Mutations in a minibinder against the Thalassotalea chaperone NapD

A glutamine flanked by aromatic residues sits in the last strand of the target, the chaperone NapD from Thalassotalea. The starting design, a 90-residue minibinder, pairs a strand with this segment and lays a helix alongside it. All structures and outcomes described here are computed, and none has been checked by experiment.

Target sequence: MKATNSKQTNDGSTESTEYHVASFVAHITPQQTNAFSQEIEAQHGAQVHAVSNDGKVVFTIEAQHQKHIAFVVEQFRNFIGLYSLSPVYHQFLTEE

Starting design: MSVREIVLILFKHILQTVKFLKKIAEKSGRYRYELKVNPEFFSDMMQFMSPEEQEELIKEIEDMAKKHGVDIDISFFKFAPKKKKKKKKK

Modelled complex:
Amino acid sequence: MKATNSKQTNDGSTESTEYHVASFVAHITPQQTNAFSQEIEAQHGAQVHAVSNDGKVVFTIEAQHQKHIAFVVEQFRNFIGLYSLSPVYHQFLTEE
Amino acid sequence: MSVREIVLILFKHILQTVKFLKKIAEKSGRYRYELKVNPEFFSDMMQFMSPEEQEELIKEIEDMAKKHGVDIDISFFKFAPKKKKKKKKK
């Protein structure tokens, strides 16, 4: 009775020692700015920095991986009333 | 909130974050700091403003950088139409 089950597939996900901060500006209907801001603030690593009465929301996302930032942003792309979501800048630290 | 104000808010945050992250990188000696700016965003914002507004905004950004004690290359904020000082033909 011999069982060989030592095959572990690396799913290509590796932990990075990086640190990323990306900033965005959303343009959304004024009626939805508070809801949008609350949903952003609920995301781990996300923070709203400014909200305007005309539907602009400035926010940042901190993460260890750039892919995580992209994943969070994609969750909001279809937010009801969102006209545009523009990346502004990306700051990061990488270990040597 | 005007386009100008949006840009100033974003730039203020950039400067605060740059100062913080560069300090971490310098103290540890183990990290490299990098900044990537979306030039298309700022180009679009600049085109929304008159040449006079663009010039004033750039000066305010330069002043803010000095006030924060951050010596960062802000030429990326002058990315799009730099050297456009005398293009009128009238």

The glutamine is target Gln91. Each variant is made from, and compared with, the best design so far, called the incumbent. Mutated residues always belong to the binder, and the partners they touch belong to the target.

1. Tyr33 to Arg and Glu34 to Asp alter neighbors in the binder's strand. Tyr33 hydrogen-bonds to target Gln91 and lies against it and Leu93, while Glu34 touches Phe92 and pairs with its backbone. The modelled interaction is essentially unchanged, and the starting design remains the incumbent. Arg33 keeps Leu93 but gives up Gln91, and Asp34 behaves as the glutamate did. The mutations could be individually neutral or could offset each other.

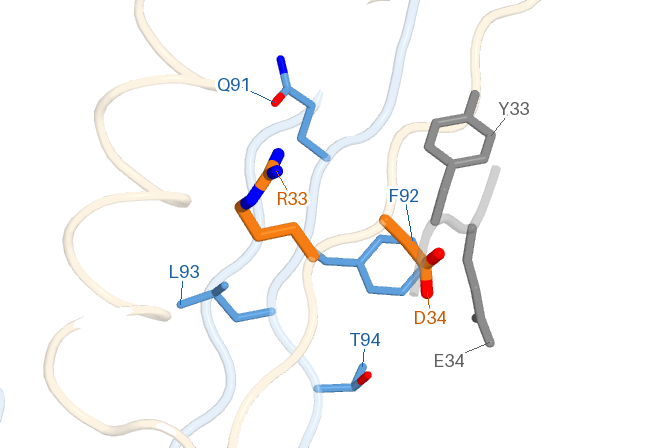
Tyr33 to Arg and Glu34 to Asp beside target Gln91, Phe92 and Leu93, with old side chains in gray, new ones in orange and target residues in blue. Throughout, dashed lines are the polar contacts of just the one model drawn; a bond that most other predictions lack is treated as absent in the text.

2. Glu34 to Asp is made alone, shortening the side chain that rests on target Phe92. This is expected to help, and the variant becomes the incumbent. Asp34 has the same backbone pairing and the same partner, so the contacts do not explain the gain. The result does suggest that Arg33 carried a cost in variant 1.

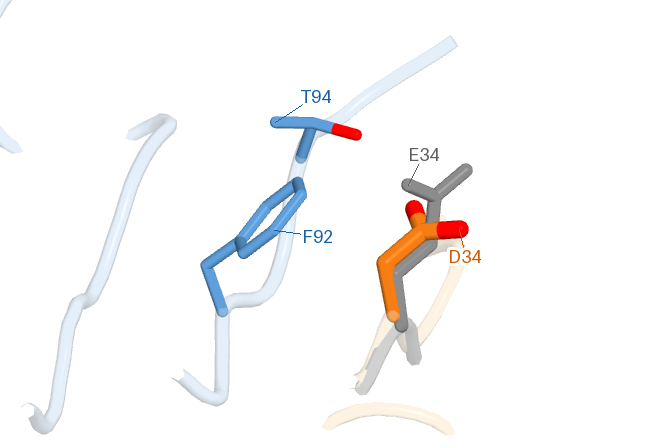
Glu34 to Asp with target Phe92 and Thr94.

3. Tyr31 to Asp replaces a ring at the start of the binder's strand that covers target Leu93 and Glu95. The modelled interaction gets weaker, and the mutation is dropped. Asp31 finds no lasting partner, and binder His13 also loses Thr60 and Tyr89. A short carboxylate probably suits neither the nonpolar leucine nor the like-charged glutamate.

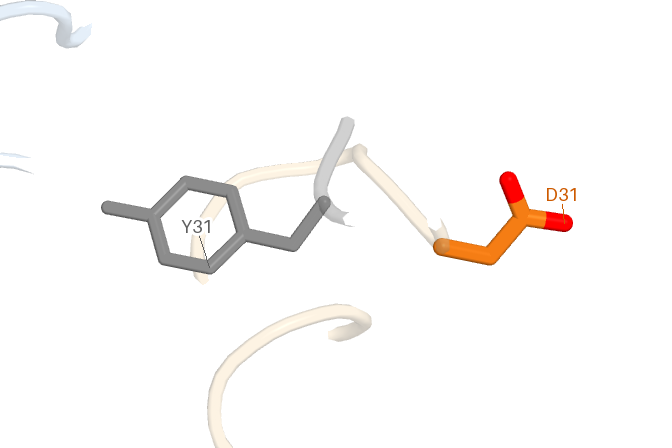
Tyr31 to Asp, with the earlier binder superimposed on the new pose.

4. Tyr31 to Arg is combined with Arg32 to Met. The tyrosine contacts target Leu93 and Glu95, and Arg32 pairs with the backbone of Thr94 and touches Glu96. The variant is expected to be a weaker binder and is set aside. The Thr94 pairing passes to Arg31, Met32 meets Gln91 and Leu93, and binder Tyr33 loses Gln91. This looks like a slip in strand register, although either mutation could be responsible.

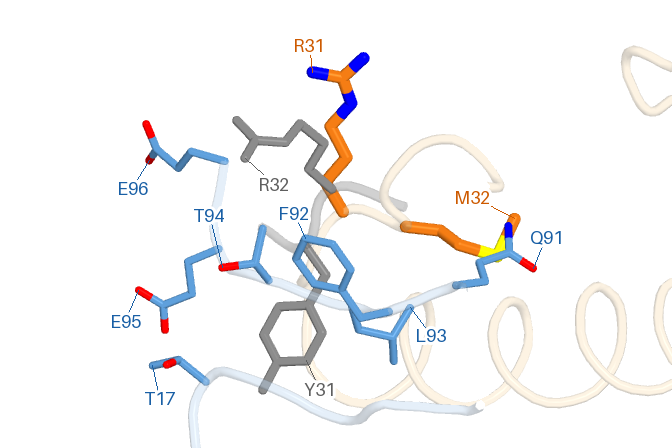
Tyr31 to Arg and Arg32 to Met along the target segment from Gln91 to Glu96.

5. Tyr33 to Lys exchanges the ring that hydrogen-bonds to target Gln91 and leans on Leu93 for a flexible, charged chain. The modelled interaction gets much weaker, so Tyr33 stays. Lys33 leaves both partners and only grazes Phe92. Tyrosine seems to fit because it offers a polar group to the glutamine and a broad face to the leucine. Arginine at least retained Leu93, which may be why it was better tolerated.

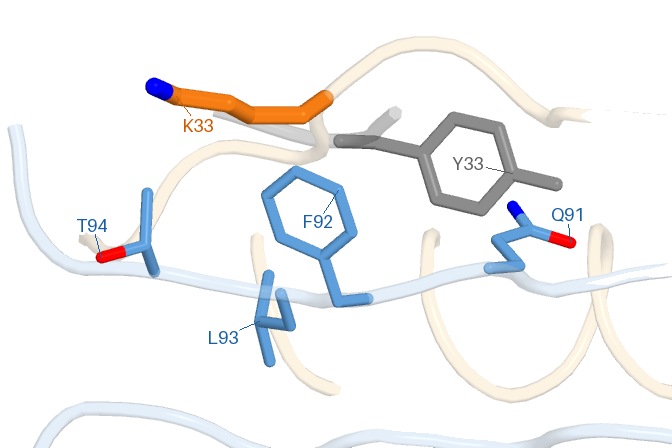
Tyr33 to Lys near target Gln91, Phe92 and Leu93.

6. Asn38 to Tyr changes the far end of the binder's strand, where the asparagine hydrogen-bonds to the backbone of target Pro87 and both touches and pairs with Val88. No clear difference is predicted, and the incumbent stands. Tyr38 preserves the Val88 pairing and spreads over Pro87 and Tyr89. The added surface may simply balance the hydrogen bonds lost to Pro87 and, from binder His13, to Tyr89.

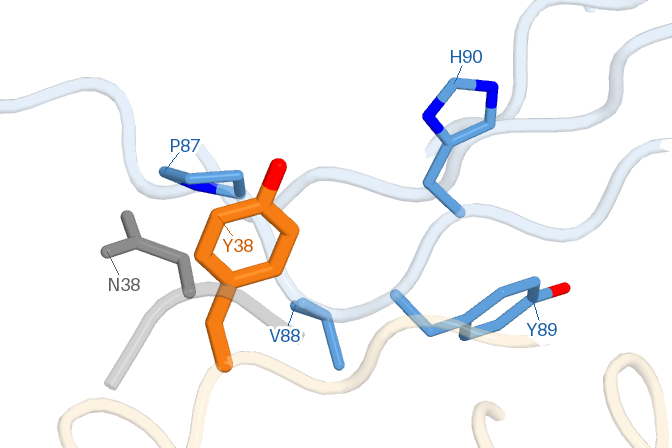
Asn38 to Tyr with target Pro87, Val88 and Tyr89.

7. Ile14 to Leu, in the binder's first helix, accompanies Tyr31 to Met in the strand. Ile14 rests on target Tyr89, and Tyr31 on Leu93 and Glu95. The pair is expected to help, and both mutations are carried forward. Leu14 adds a backbone hydrogen bond to Tyr89 and reaches Gln91, while Met31 spans Leu93, Thr94 and Glu95. Methionine plausibly supplies the nonpolar cover for Leu93 that Asp31 and Arg31 did not, but the credit cannot be divided between the mutations.

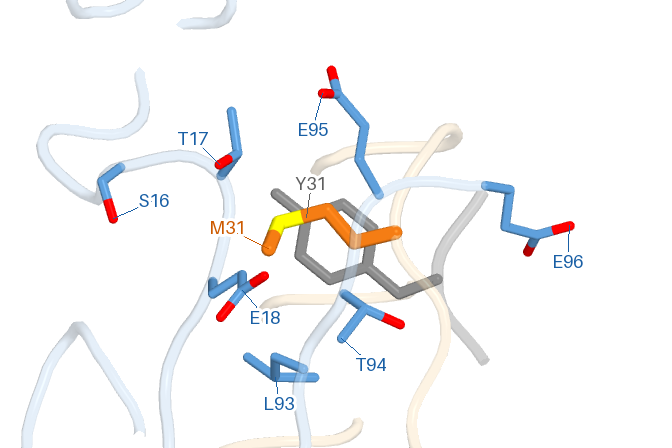
Tyr31 to Met with target Thr17, Leu93, Thr94 and Glu95.

8. Leu10 to Trp is paired with Arg32 to Asn. The helix residue Leu10 sits against target Val58 and Val88, and Arg32 pairs with Thr94 and touches Glu96. A weaker binder is expected, and neither mutation is kept. Asn32 retains the arginine's contacts, whereas Trp10 trades Val58 for Tyr89. Binder Leu14 loses its hydrogen bond to Tyr89, and binder Phe41 leaves Ser86. The indole may be too bulky here, though an effect of Asn32 is not excluded.

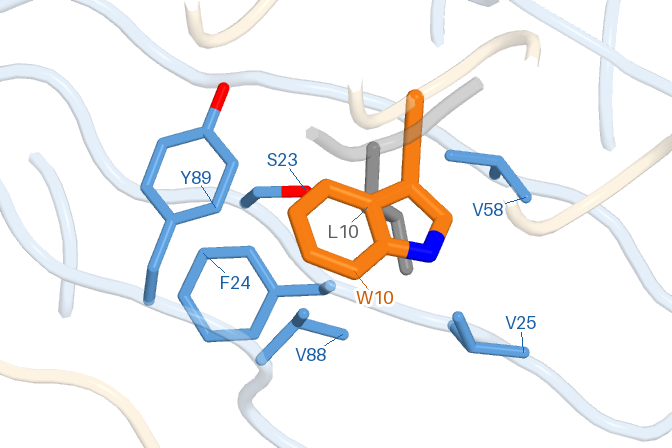
Leu10 to Trp among target Val25, Val58, Val88 and Tyr89.

9. Leu21 to Thr and Asp34 to Ser affect the helix and strand, respectively. Leu21 contacts target Tyr19 and Gln91, and Asp34 pairs with Phe92. Together they are expected to hurt, leaving the incumbent in place. Thr21 touches Tyr19 and Leu93 but not Gln91, and Ser34 keeps the aspartate's contacts. A small polar residue may fill the space beside Tyr19 poorly, but position 34 has already mattered once without a visible change in its contacts.

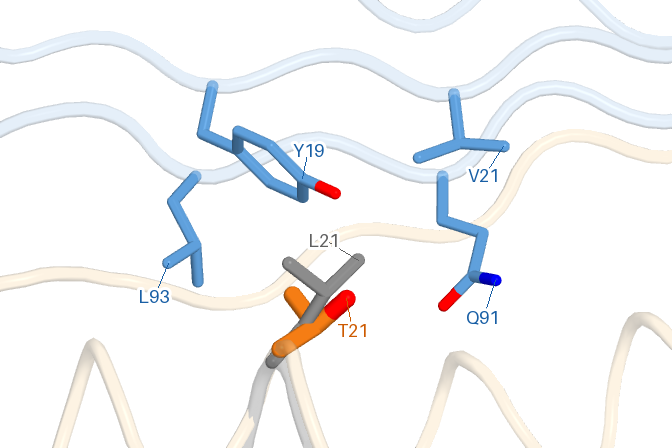
Leu21 to Thr with target Tyr19, Val21, Gln91 and Leu93.

10. His13 to Asn shrinks a helix residue that lies against target His49 and Thr60 and hydrogen-bonds to Tyr89. The modelled interaction holds about level, and His13 is retained. Asn13 touches only His49, which suggests that the links to Thr60 and Tyr89 contribute little.

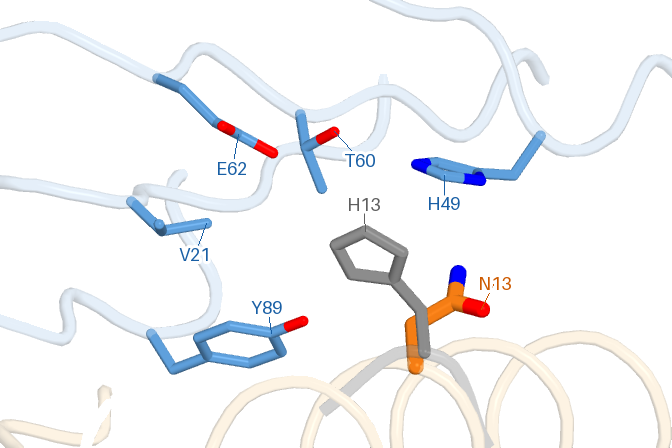
His13 to Asn with target His49, Thr60 and Tyr89.

11. Leu35 to Phe enlarges a strand residue that touches target Tyr89. This mutation is expected to hurt and is not adopted. Phe35 contacts Gln91 instead, and several contacts elsewhere rearrange. The rigid ring may crowd the junction where the binder's helix and strand meet the target.

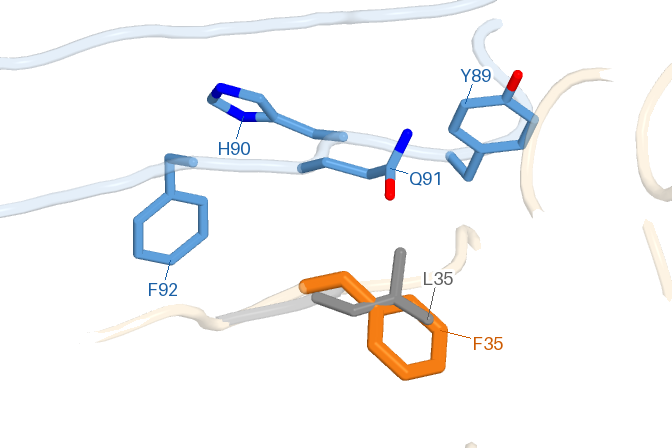
Leu35 to Phe beside the target segment from Tyr89 to Phe92.

12. Val18 to Met lengthens a helix residue that, in the incumbent, only brushes target Gln91. The modelled interaction gets stronger, making this the new incumbent. Met18 forms a backbone hydrogen bond to Gln91, while binder Leu35 loses Tyr89. Valine made the same kind of bond in the starting design, so any benefit of the side chain is probably indirect. Methionine favors a helix more than valine does and may seat this one better.

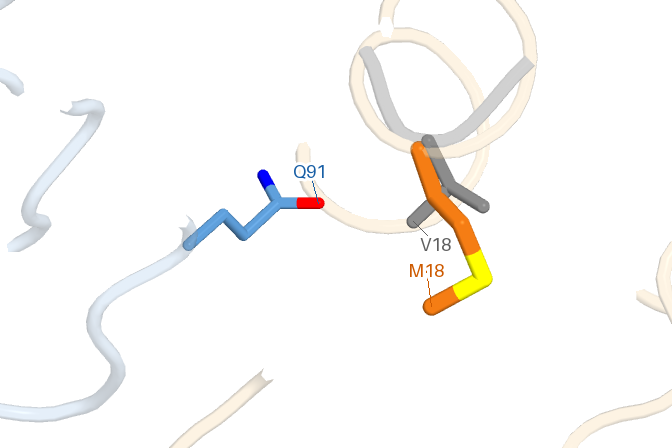
Val18 to Met with target Gln91.

13. Leu21 to Ala and Met31 to Thr shorten two nonpolar side chains. Leu21 touches target Tyr19, Gln91 and Leu93, and Met31 touches Leu93 and Thr94. The result is expected to be a weaker binder, so both original residues stay. Ala21 loses Gln91, and Thr31 leaves Leu93 to lie against target Thr17, Thr94 and Glu95. Both losses echo earlier variants, and thinner nonpolar cover around Leu93 is a reasonable explanation, though neither mutation is isolated.

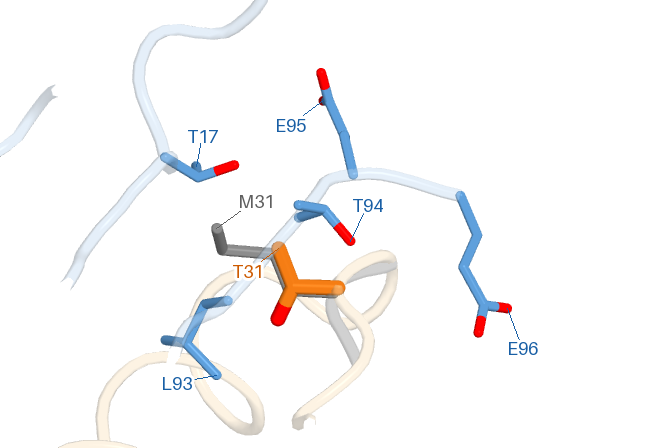
Met31 to Thr with target Thr17, Leu93, Thr94 and Glu95.

14. Ile6 to Leu and Leu10 to Ile swap isomers a helical turn apart. Ile6 touches target Lys56, and Leu10 contacts Val58, Val88 and Tyr89. The modelled interaction gets stronger, and both mutations enter the incumbent. Leu6 takes over Val58, while Ile10 keeps Val88 and Tyr89. Farther along the helix, the backbone hydrogen bond of binder Leu14 moves from Tyr89 to Gln91. Giving each valine its own aliphatic partner may improve the fit, but the separate contributions are unknown.

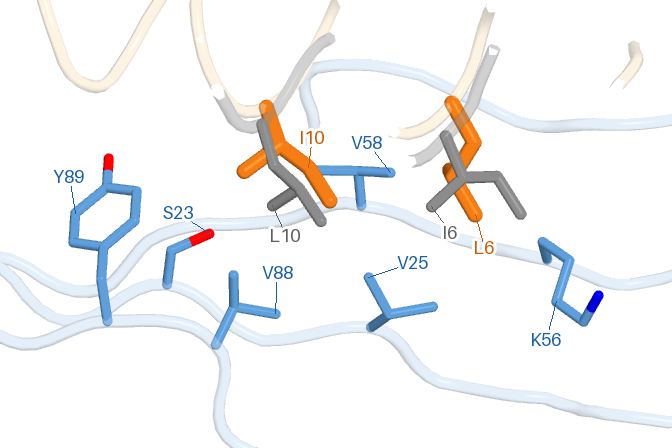
Ile6 to Leu and Leu10 to Ile with target Lys56, Val58, Val88 and Tyr89.

15. Asp34 to Glu and Lys36 to Glu change strand residues that both touch target Phe92 and pair with the backbones of Phe92 and His90, respectively. The pair is expected to make little difference and is not kept. All these contacts persist despite the charge reversal at position 36, consistent with a main-chain role. The earlier advantage of Asp34 either depends on context or is masked by Glu36.

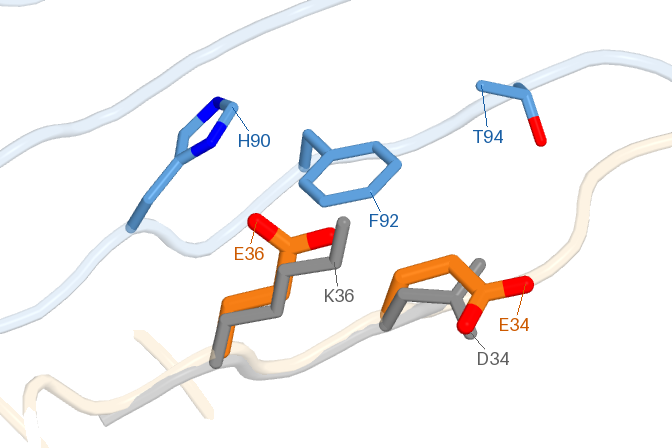
Asp34 to Glu and Lys36 to Glu with target His90, Phe92 and Thr94.

16. His13 to Asn is combined with Asp34 to Leu. His13 contacts target His49, Thr60 and Tyr89, and Asp34 pairs with Phe92. Predicted binding is much as before, and the incumbent is unchanged. Asn13 again touches only His49, now with a hydrogen bond, and Leu34 keeps the aspartate's contacts. Since Asn13 alone was neutral earlier, a nonpolar side chain beside Phe92 appears to add little.

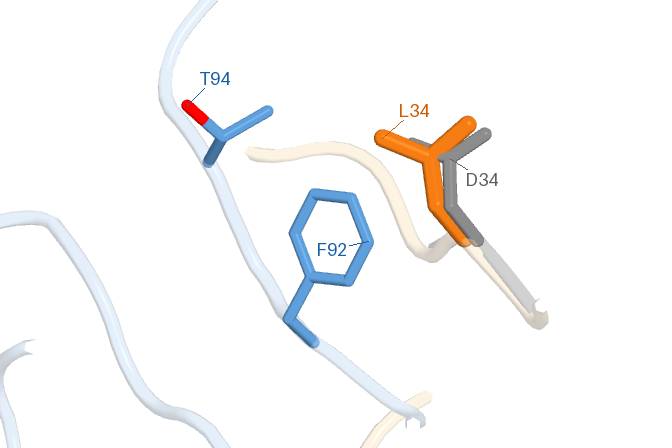
Asp34 to Leu with target Phe92 and Thr94.

17. Leu21 to Met is made with Arg30 to Lys, in the loop before the binder's strand. Leu21 contacts target Tyr19, Gln91 and Leu93, while Arg30 forms a salt bridge with Glu95 and pairs with the backbone of Glu96. The modelled interaction neither gains nor loses appreciably, and the variant is passed over. Met21 additionally reaches Val21 and Phe92, but Lys30 keeps only the backbone pairing. The wider contact may offset the lost salt bridge, or both may be minor.

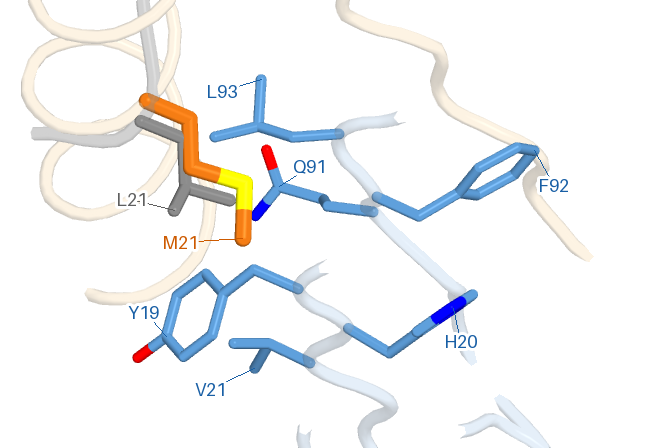
Leu21 to Met with target Tyr19, Val21, Gln91, Phe92 and Leu93.

18. Arg32 to Leu puts a nonpolar residue where the binder's strand pairs with target Thr94. This is expected to hurt, and Arg32 stays. Leu32 loses the pairing and touches Gln91, while binder Ile10 leaves Val88 and Tyr89 for Val58. Met32 behaved similarly, whereas polar Asn32 kept the pairing. A hydrophobic side chain here may turn toward the interface and pull the strand out of register.

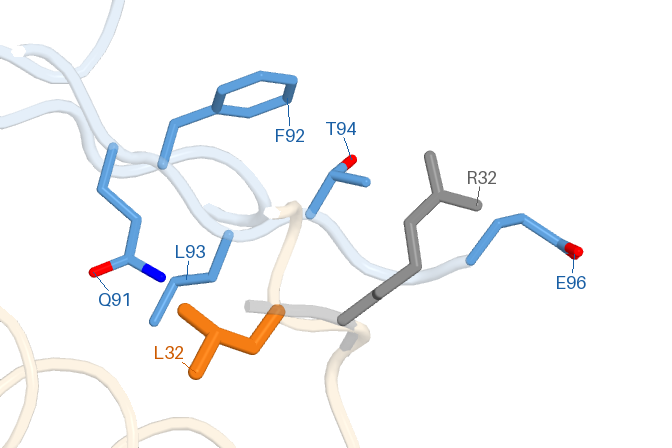
Arg32 to Leu along the target segment from Gln91 to Glu96.

The best design overall is variant 14, which carries Ile6 to Leu, Leu10 to Ile, Ile14 to Leu, Val18 to Met, Tyr31 to Met and Glu34 to Asp. It is expected to be a much stronger binder than the starting design, and its interface is predicted with confidence.

Final design: MSVRELVLIIFKHLLQTMKFLKKIAEKSGRMRYDLKVNPEFFSDMMQFMSPEEQEELIKEIEDMAKKHGVDIDISFFKFAPKKKKKKKKK

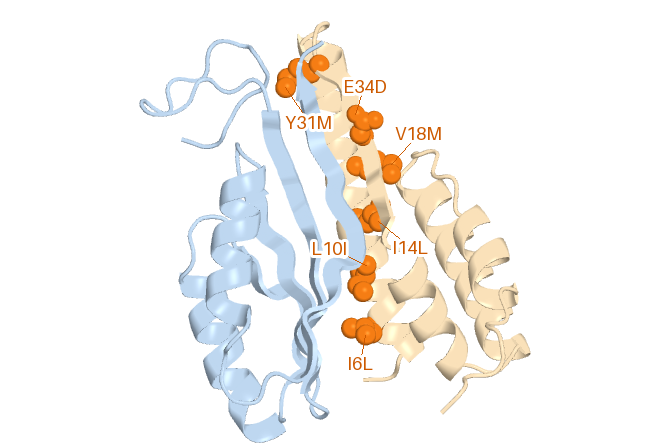
The final complex, with the target in pale blue, the binder in pale orange and side chains that differ from the start as orange spheres.

The predictions favor a binder that extends the target's sheet in a fixed register, with binder positions 30, 32, 34, 36 and 38 pairing with target Glu96, Thr94, Phe92, His90 and Val88. Position 32 does best with arginine and seems to need a polar residue. Positions 34, 36 and 38 are more permissive, with a context-dependent preference for aspartate at 34. The side-chain interface centers on target Gln91 and Leu93, which are best served by tyrosine at binder position 33, methionine at 31 and leucine or methionine at 21.

Along the helix, the predictions favor medium-sized nonpolar residues: Leu6 against target Val58, Ile10 against Val88 and Tyr89, and Leu14 and Met18 near Gln91. Position 13 accepts histidine or asparagine. Binder Phe41 and Phe42 also cover target Val88 but were never varied. The clearest things to avoid are lysine at 33, aspartate at 31, leucine at 32 and phenylalanine at 35. Tryptophan at 10, small residues at 21 and arginine or threonine at 31 also look unfavorable, although they were tested only alongside other mutations.